Researcher: The binder covers a stretch of mostly helical surface, plus a neighbouring loop, on a DUF3263 domain-containing protein from Nocardiaceae.

The target sequence is MDRETDIIDFARRWRHWGGGSESDIFVEFGLTSREYFERLEALVNRGALANQPVEIRQEIRDICRARLASAHRRTTMIDGACARDHAG

The starting minibinder, 91 residues long, is MSEEIKERVKELKSLMFRALDDILLASELLDKGIGRDLIGMVIASARGTLEDIERELPEIADKVDREEFDRLVKFANHLIERYNEVVERYS

Computed backbone of the complex, before any changes:
Amino acid sequence: MDRETDIIDFARRWRHWGGGSESDIFVEFGLTSREYFERLEALVNRGALANQPVEIRQEIRDICRARLASAHRRTTMIDGACARDHAG
Amino acid sequence: MSEEIKERVKELKSLMFRALDDILLASELLDKGIGRDLIGMVIASARGTLEDIERELPEIADKVDREEFDRLVKFANHLIERYNEVVERYS
Repeated sequence: MDRETDIIDFARRWRHWGGGSESDIFVEFGLTSREYFERLEALVNRGALANQPVEIRQEIRDICRARLASAHRRTTMIDGACARDHAG
Repeated sequence: MSEEIKERVKELKSLMFRALDDILLASELLDKGIGRDLIGMVIASARGTLEDIERELPEIADKVDREEFDRLVKFANHLIERYNEVVERYS
């Protein structure tokens, strides 16, 4: 699908900017950061970027892991804050 | 580039992701109108991380290739801009 190529191209463009902002990702793909980086990681694991230097491929994989860990932590923090405000 | 410099760049990028994480958390809490005490703490954490970044970035300017340094500076400026927007919304 053309979407997979677009995801890879976006990742290559933004690898030096932390992988891209959540708003840019949403505007480009209609995806949350979590959804985008999950798809990107899966593509890389299936062989996307195999024609690129190993350094580039590893850098993008590291970005995916950092962004997915961040998204998970934020969800947990927001759920907790939301519960506290509703209880008050 | 020496292994020492590679490690310094890796640590700097870790600080940048930490700052990004705090800025995004504060922004989403502001969007939802919840967790005002948490927002204040997260903003303070982001400020400290950005100060560390601003101190470390000049230290590597002449130790990495020009293109990588320019991209790190652009990322740092992006973070500072997003931080200022969050602080303004919080005020």

How do they meet?

Modeller: All structures and binding effects here are computed, not measured. The binder's first helix and the loop after it follow the target's helical surface from Glu59 to Asp85, while its third helix lies against the target loop carrying His16, Trp17 and Gly18. Each trial is compared with the best design so far, the reference.

Researcher: Up, down or flat: predicted binding after D21E?

Modeller: Down. Asp21, in the binder's first helix, hydrogen bonds to the target's Ser70 and forms salt bridges with Arg73 and Arg74. Glutamate keeps the charge but is a carbon longer, and the variant has no reliable placement on the target. This site probably needs the carboxylate at aspartate's reach. The starting design remains the reference.

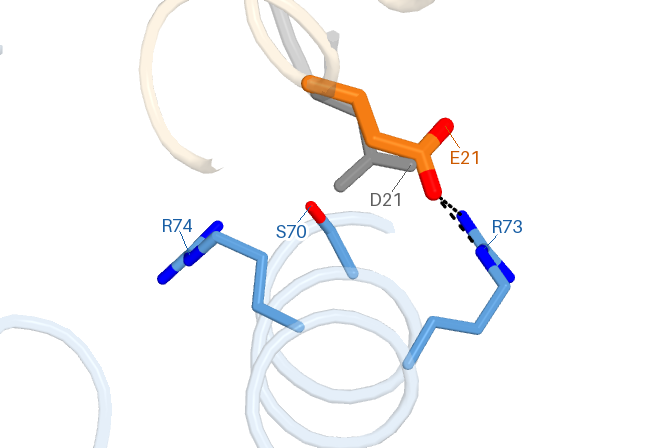
D21E beside target Ser70, Arg73 and Arg74, with the old side chain gray, the new one orange and target residues blue. Each close-up shows one of several predicted models, with close polar atoms joined by dashes; the text goes by what most predictions agree on, which may be fewer bonds.

Researcher: Is I34K predicted to bind more strongly than the reference?

Modeller: No, predicted binding weakens, so Ile34 stays. It sits in the binder's loop, against the target's Ala81 and Cys82. With lysine, the binding arrangement becomes uncertain. Those small, largely nonpolar partners presumably suit a branched hydrocarbon better than a charged group.

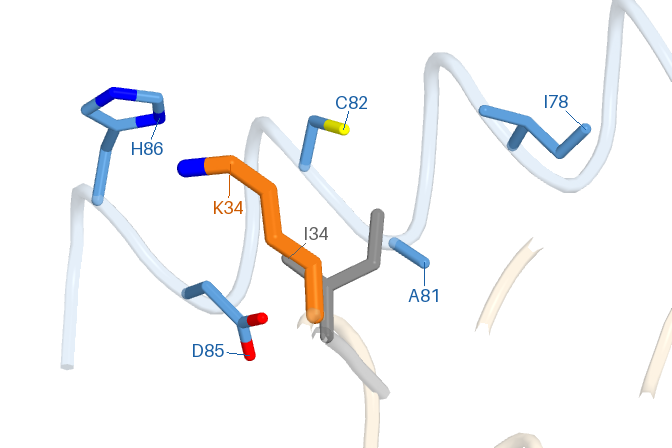
I34K with target Ile78, Ala81, Cys82 and Asp85.

Researcher: Tell me whether G35H/F75Y gains or loses predicted affinity.

Modeller: It loses predicted affinity and is dropped. The backbone of binder Gly35 hydrogen bonds to the target's Asp85, and Phe75, in the third helix, rests against target Trp17 and Gly18. The variant cannot be placed with confidence. Histidine might strain a loop shaped around glycine, or tyrosine's hydroxyl might fit poorly, but the effects can't be separated.

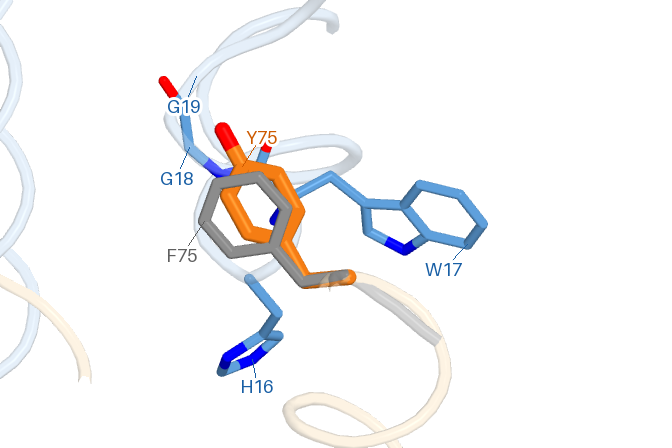
F75Y, with the variant laid onto the earlier design's pose, near target His16, Trp17 and Gly18.

Researcher: Is modelled binding enhanced by L25F/L29F?

Modeller: No, modelled binding is diminished, and both leucines stay. In the first helix, Leu25 nestles against the target's Arg74, Met77 and Ile78, and Leu29 also touches Ile78. No dependable complex emerges with the phenylalanines. They are still hydrophobic, so crowding by one or both rigid rings is a plausible cause.

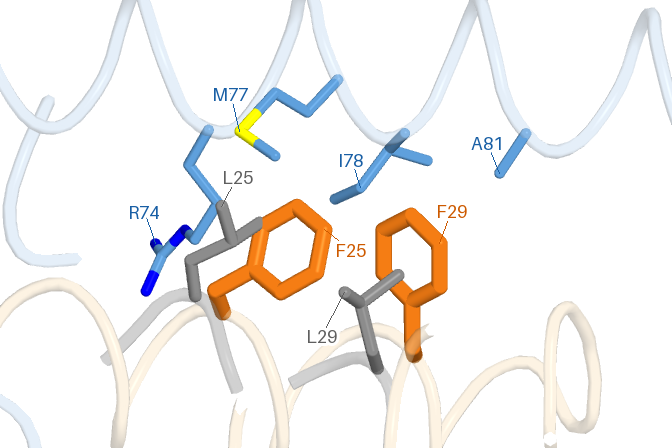
L25F/L29F beside target Arg74, Met77, Ile78 and Ala81.

Researcher: After H78F, is predicted binding up, down or flat?

Modeller: Roughly flat. The binder's His78, in the third helix, leans on the target's Trp17, and phenylalanine does the same. Trading one flat ring for a less polar one apparently adds little, so the reference is unchanged.

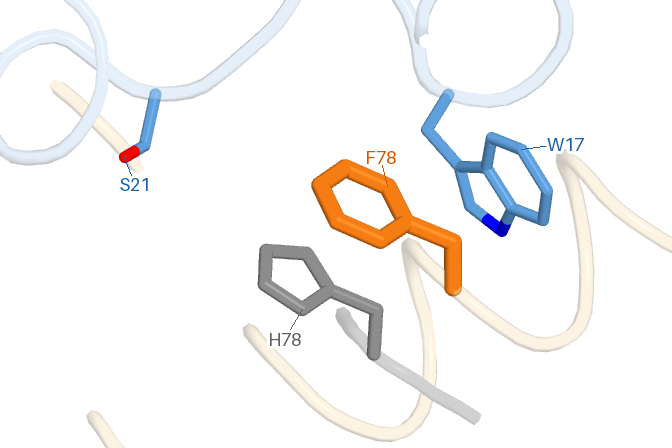
H78F with target Trp17 and Ser21.

Researcher: Does F75W bring about stronger predicted binding than the reference?

Modeller: Yes, stronger binding is predicted, and this becomes the reference. Binder Trp75 meets the same target residues as the phenylalanine, Trp17 and Gly18. Glycine has no side chain and leaves the backbone accessible, so the broader indole ring may cover this part of the loop more fully.

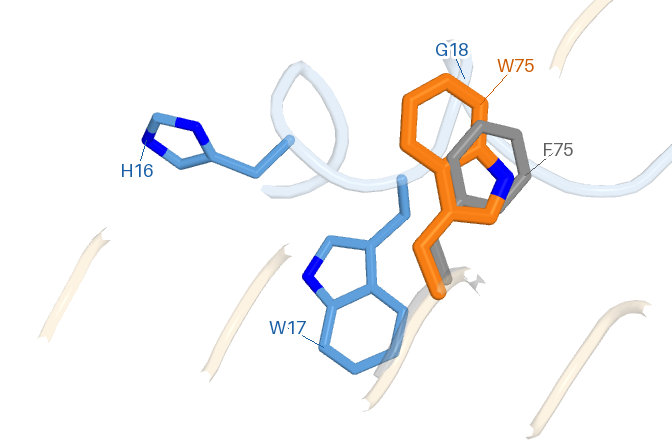
F75W against target His16, Trp17 and Gly18.

Researcher: Would R71N/K74M be expected to gain or lose affinity?

Modeller: It gains predicted affinity, and both mutations carry forward. In the third helix, Asn71 retains the arginine's contact and hydrogen bond with target His16, while Met74 replaces lysine against target Trp17. Methionine offers that ring an uncharged surface, and losing positive charge may help too, since Arg71 lies near the target's Arg15 in the starting design. Neither mutation can be credited alone.

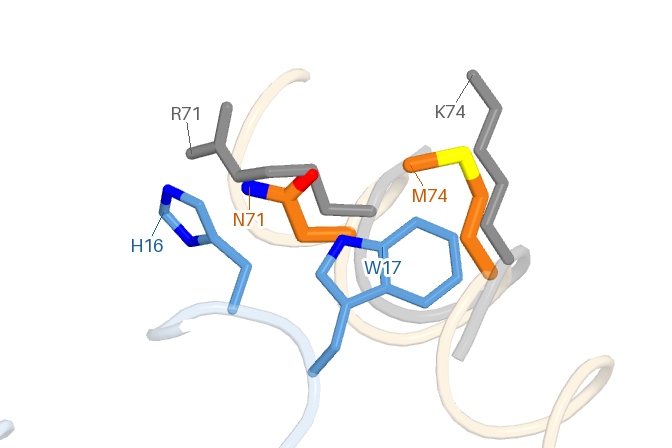
R71N/K74M beside target His16 and Trp17.

Researcher: Does L12V/L20N/N77S enhance predicted binding?

Modeller: Yes, predicted binding is enhanced, making this the reference. Binder positions 12 and 77, in the first and third helices, have no lasting target contact before or after. Leu20 touches the target's Arg67, and asparagine gives that up. Meanwhile, binder Asn71 gains contact with target Trp17, including a backbone hydrogen bond. The binder may settle slightly differently, but the contacts don't reveal which mutation matters.

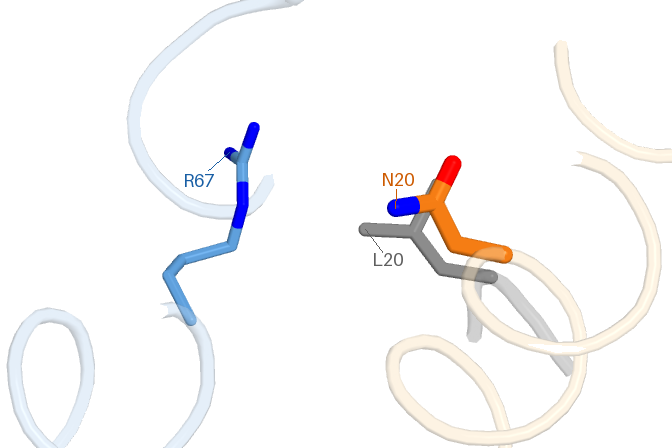
L20N near target Arg67.

Researcher: What about F17G/L25Q/E28W: predicted binding up, down or flat?

Modeller: Far down in the prediction, so it is discarded. All three lie in the first helix. In the reference, Phe17 fits among the target's Gly18, Ile63, Ala66 and Arg67, Leu25 meets Arg74, Met77 and Ile78, and Glu28 touches Ile78. The variant has no trustworthy position on the target. Glycine removes a ring and tends to loosen helices, glutamine makes a hydrophobic contact polar, and tryptophan adds bulk; any could contribute.

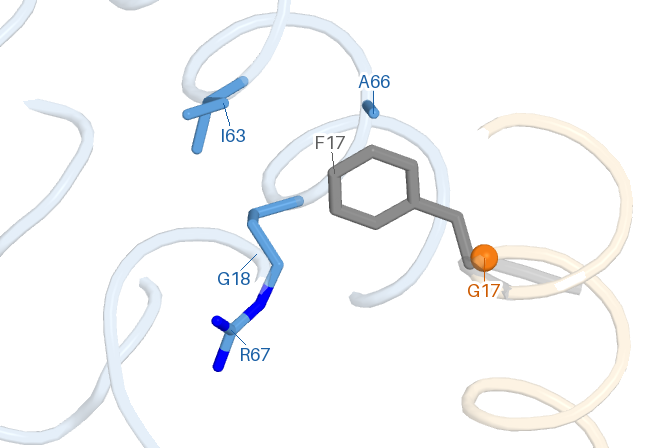
F17G, with the variant laid onto the earlier design's pose, among target Gly18, Ile63, Ala66 and Arg67.

Researcher: Is stronger binding than the reference's predicted for D21S/N71L?

Modeller: No, predicted binding weakens sharply, and the reference holds. Serine lacks the charge that binder Asp21 offers the target's Arg73 and Arg74. Leucine's side chain cannot hydrogen bond as binder Asn71 does at the target loop. How the variant would sit is unclear, and the loss may come from either site or both.

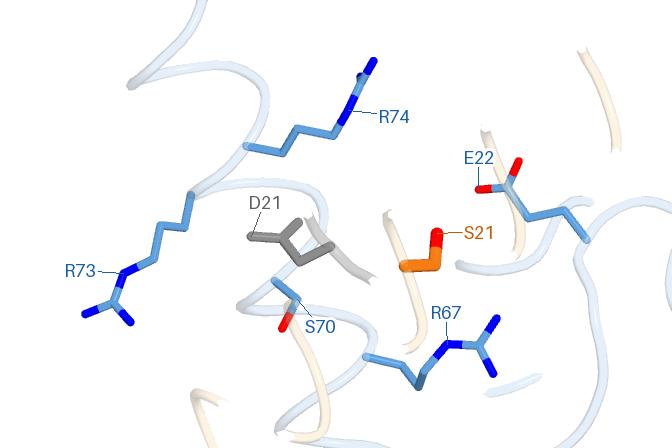
D21S with target Ser70, Arg73 and Arg74.

Researcher: Tell me whether predicted affinity rises or falls with D21E/D52R/N71H.

Modeller: Predicted affinity falls steeply, and none is kept. Binder Glu21 bridges to target Arg74 but loses Ser70 and Arg73. Binder His71 touches target Trp17, without asparagine's hydrogen bonds to it and His16. Position 52, in the second helix, stays clear of the target. Elsewhere, binder Lys13 swaps its salt bridge with target Glu59 for a hydrogen bond to the His16 backbone, and Phe17 leaves target Ile63 and Ala66. This suggests a shifted interface, and fits the earlier result for D21E alone.

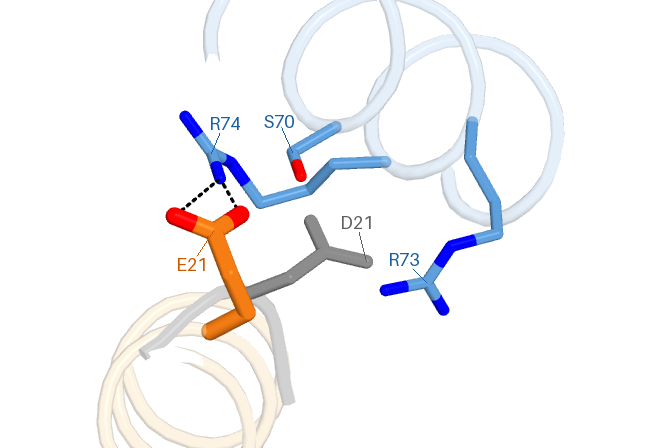
D21E near target Ser70, Arg73 and Arg74.

Researcher: Is predicted binding enhanced by E81A?

Modeller: No, it is essentially unaltered in the prediction. Neither glutamate nor alanine at this third-helix position keeps in touch with the target, so removing the charge probably changes little at the interface. Glu81 stays.

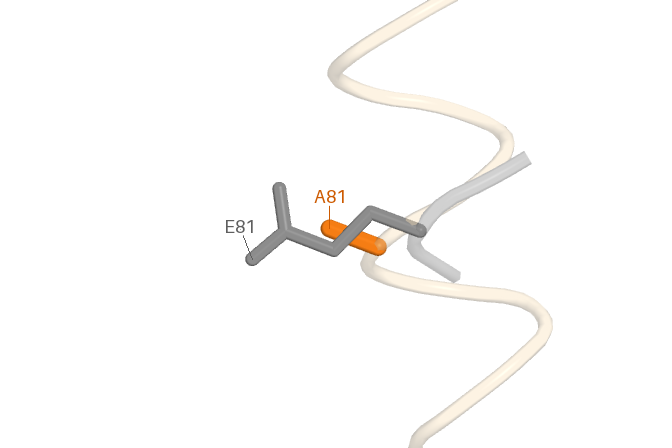
E81A, with no target residue close enough to draw.

Researcher: Up, down or flat for predicted binding with N71E?

Modeller: Down, so Asn71 stays. Glutamate still touches the target's His16, but loses the hydrogen bond to it and all contact with Trp17. Binder His78 picks up contact with Trp17, evidently without compensating. Asparagine's short amide, which can both donate and accept hydrogen bonds, seems better matched to this loop than a longer carboxylate.

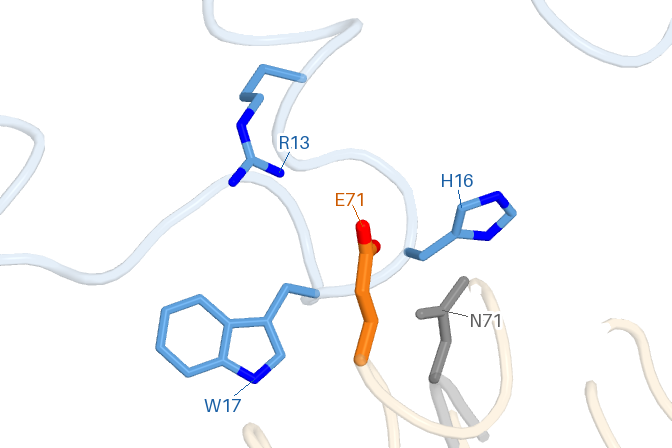
N71E with target Arg13, His16 and Trp17.

Researcher: Should H78M bind more strongly than the reference, going by the predictions?

Modeller: Yes, much stronger binding is predicted, and it becomes the reference. In the design it replaces, His78 has no persistent target contact, whereas Met78 lies against the target's Trp17 alongside binder Met74 and Trp75. A flexible, sulfur-containing chain can mould itself to an aromatic ring. That may explain why it helps where rigid phenylalanine does not, although phenylalanine is tested among different neighbours.

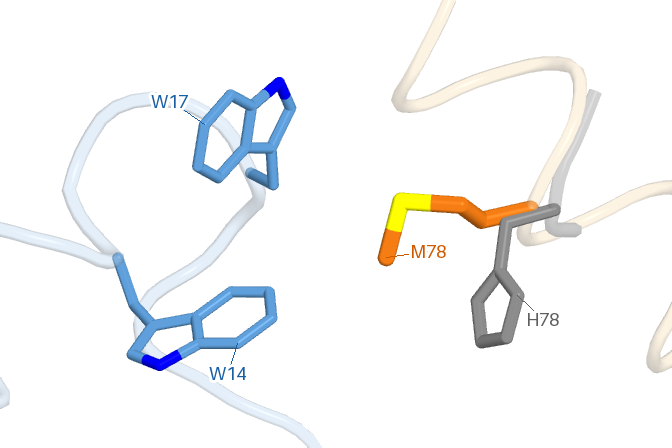
H78M beside target Trp14 and Trp17.

Researcher: Does L24M/E28F/L38I gain or lose predicted affinity?

Modeller: It loses a great deal of predicted affinity and is set aside. In the first helix, Leu24 contacts the target's Glu22 and Arg74, and Glu28 contacts Ile78; Leu38, in the second, meets target Met77. No convincing complex is found for the variant. Altered shape may spoil a close fit, but no single mutation is isolated.

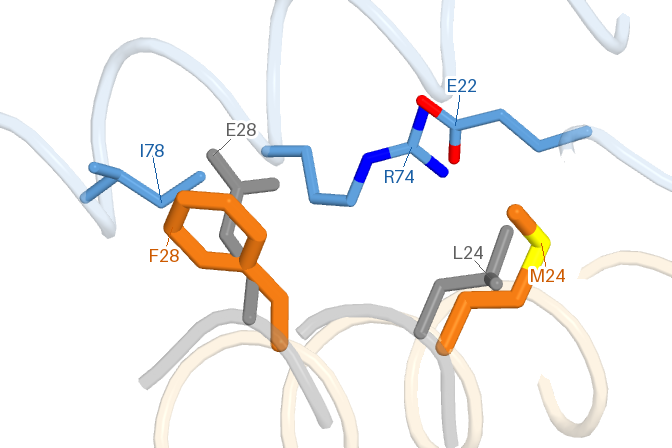
L24M/E28F with target Glu22, Arg74 and Ile78.

Researcher: Does M41K enhance modelled binding?

Modeller: No, modelled binding is about the same, and Met41 stays. This second-helix position makes no regular contact with the target as either residue, which may be why the charge is tolerated. Binder Leu29 regains contact with target Ile78, to no clear benefit.

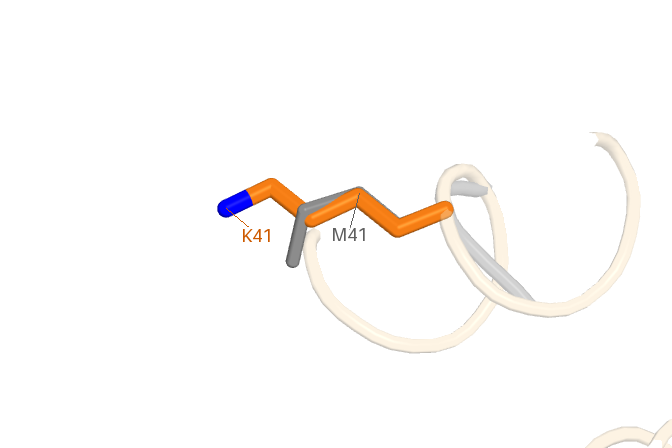
M41K, with no target residue near enough to show.

Researcher: And predicted binding after F69Y: up, down or flat?

Modeller: About flat, so Phe69 stays. Neither ring at this third-helix position engages the target, and the added hydroxyl finds no partner there.

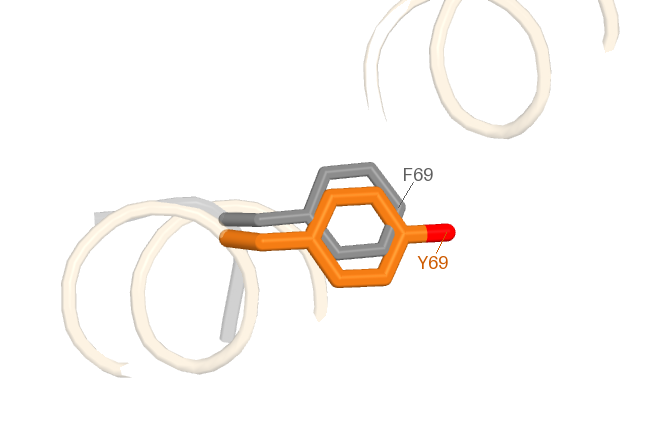
F69Y, with no target residue within drawing range.

Researcher: Which design comes out best overall?

Modeller: The one carrying L12V/L20N/R71N/K74M/F75W/N77S/H78M. It is predicted to bind far better than the start, with a confidently modelled interface.

Its sequence is MSEEIKERVKEVKSLMFRANDDILLASELLDKGIGRDLIGMVIASARGTLEDIERELPEIADKVDREEFDNLVMWASMLIERYNEVVERYS

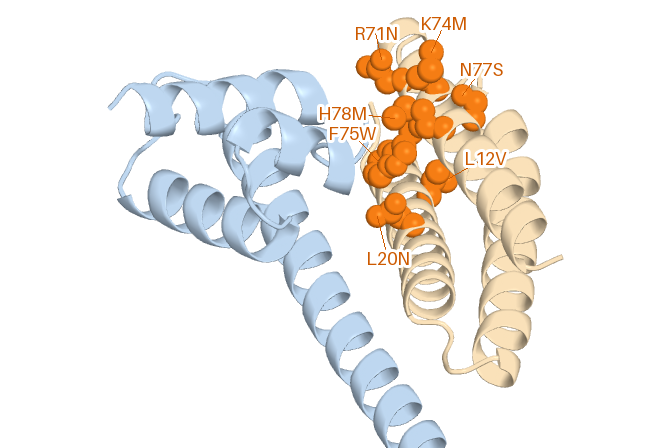
The whole final complex, with the target pale blue, the binder pale orange and side chains that differ from the start as orange spheres.

Researcher: So what does this target want from a binder?

Modeller: Along the target's helical surface, the predictions favor keeping binder Asp21, a short acid, against Ser70, Arg73 and Arg74, and hydrophobic Ile34 against Ala81 and Cys82. The best design also retains Lys13 opposite target Glu59, Phe17 against Ile63 and Ala66, Gly35 by Asp85, and leucines 24, 25 and 38 around Arg74, Met77 and Ile78, though none of these is tested alone.

At the target's loop, they favor a small hydrogen-bonding amide at binder position 71 and uncharged packing around Trp17: tryptophan at 75, methionine at 78 and, less certainly, methionine at 74. They argue against glutamate at 21 or 71, lysine at 34 and, from combined mutations only, added aromatic bulk at 25, 28 and 29. The single mutations away from the interface, at 41, 69 and 81, leave predicted binding much as it is.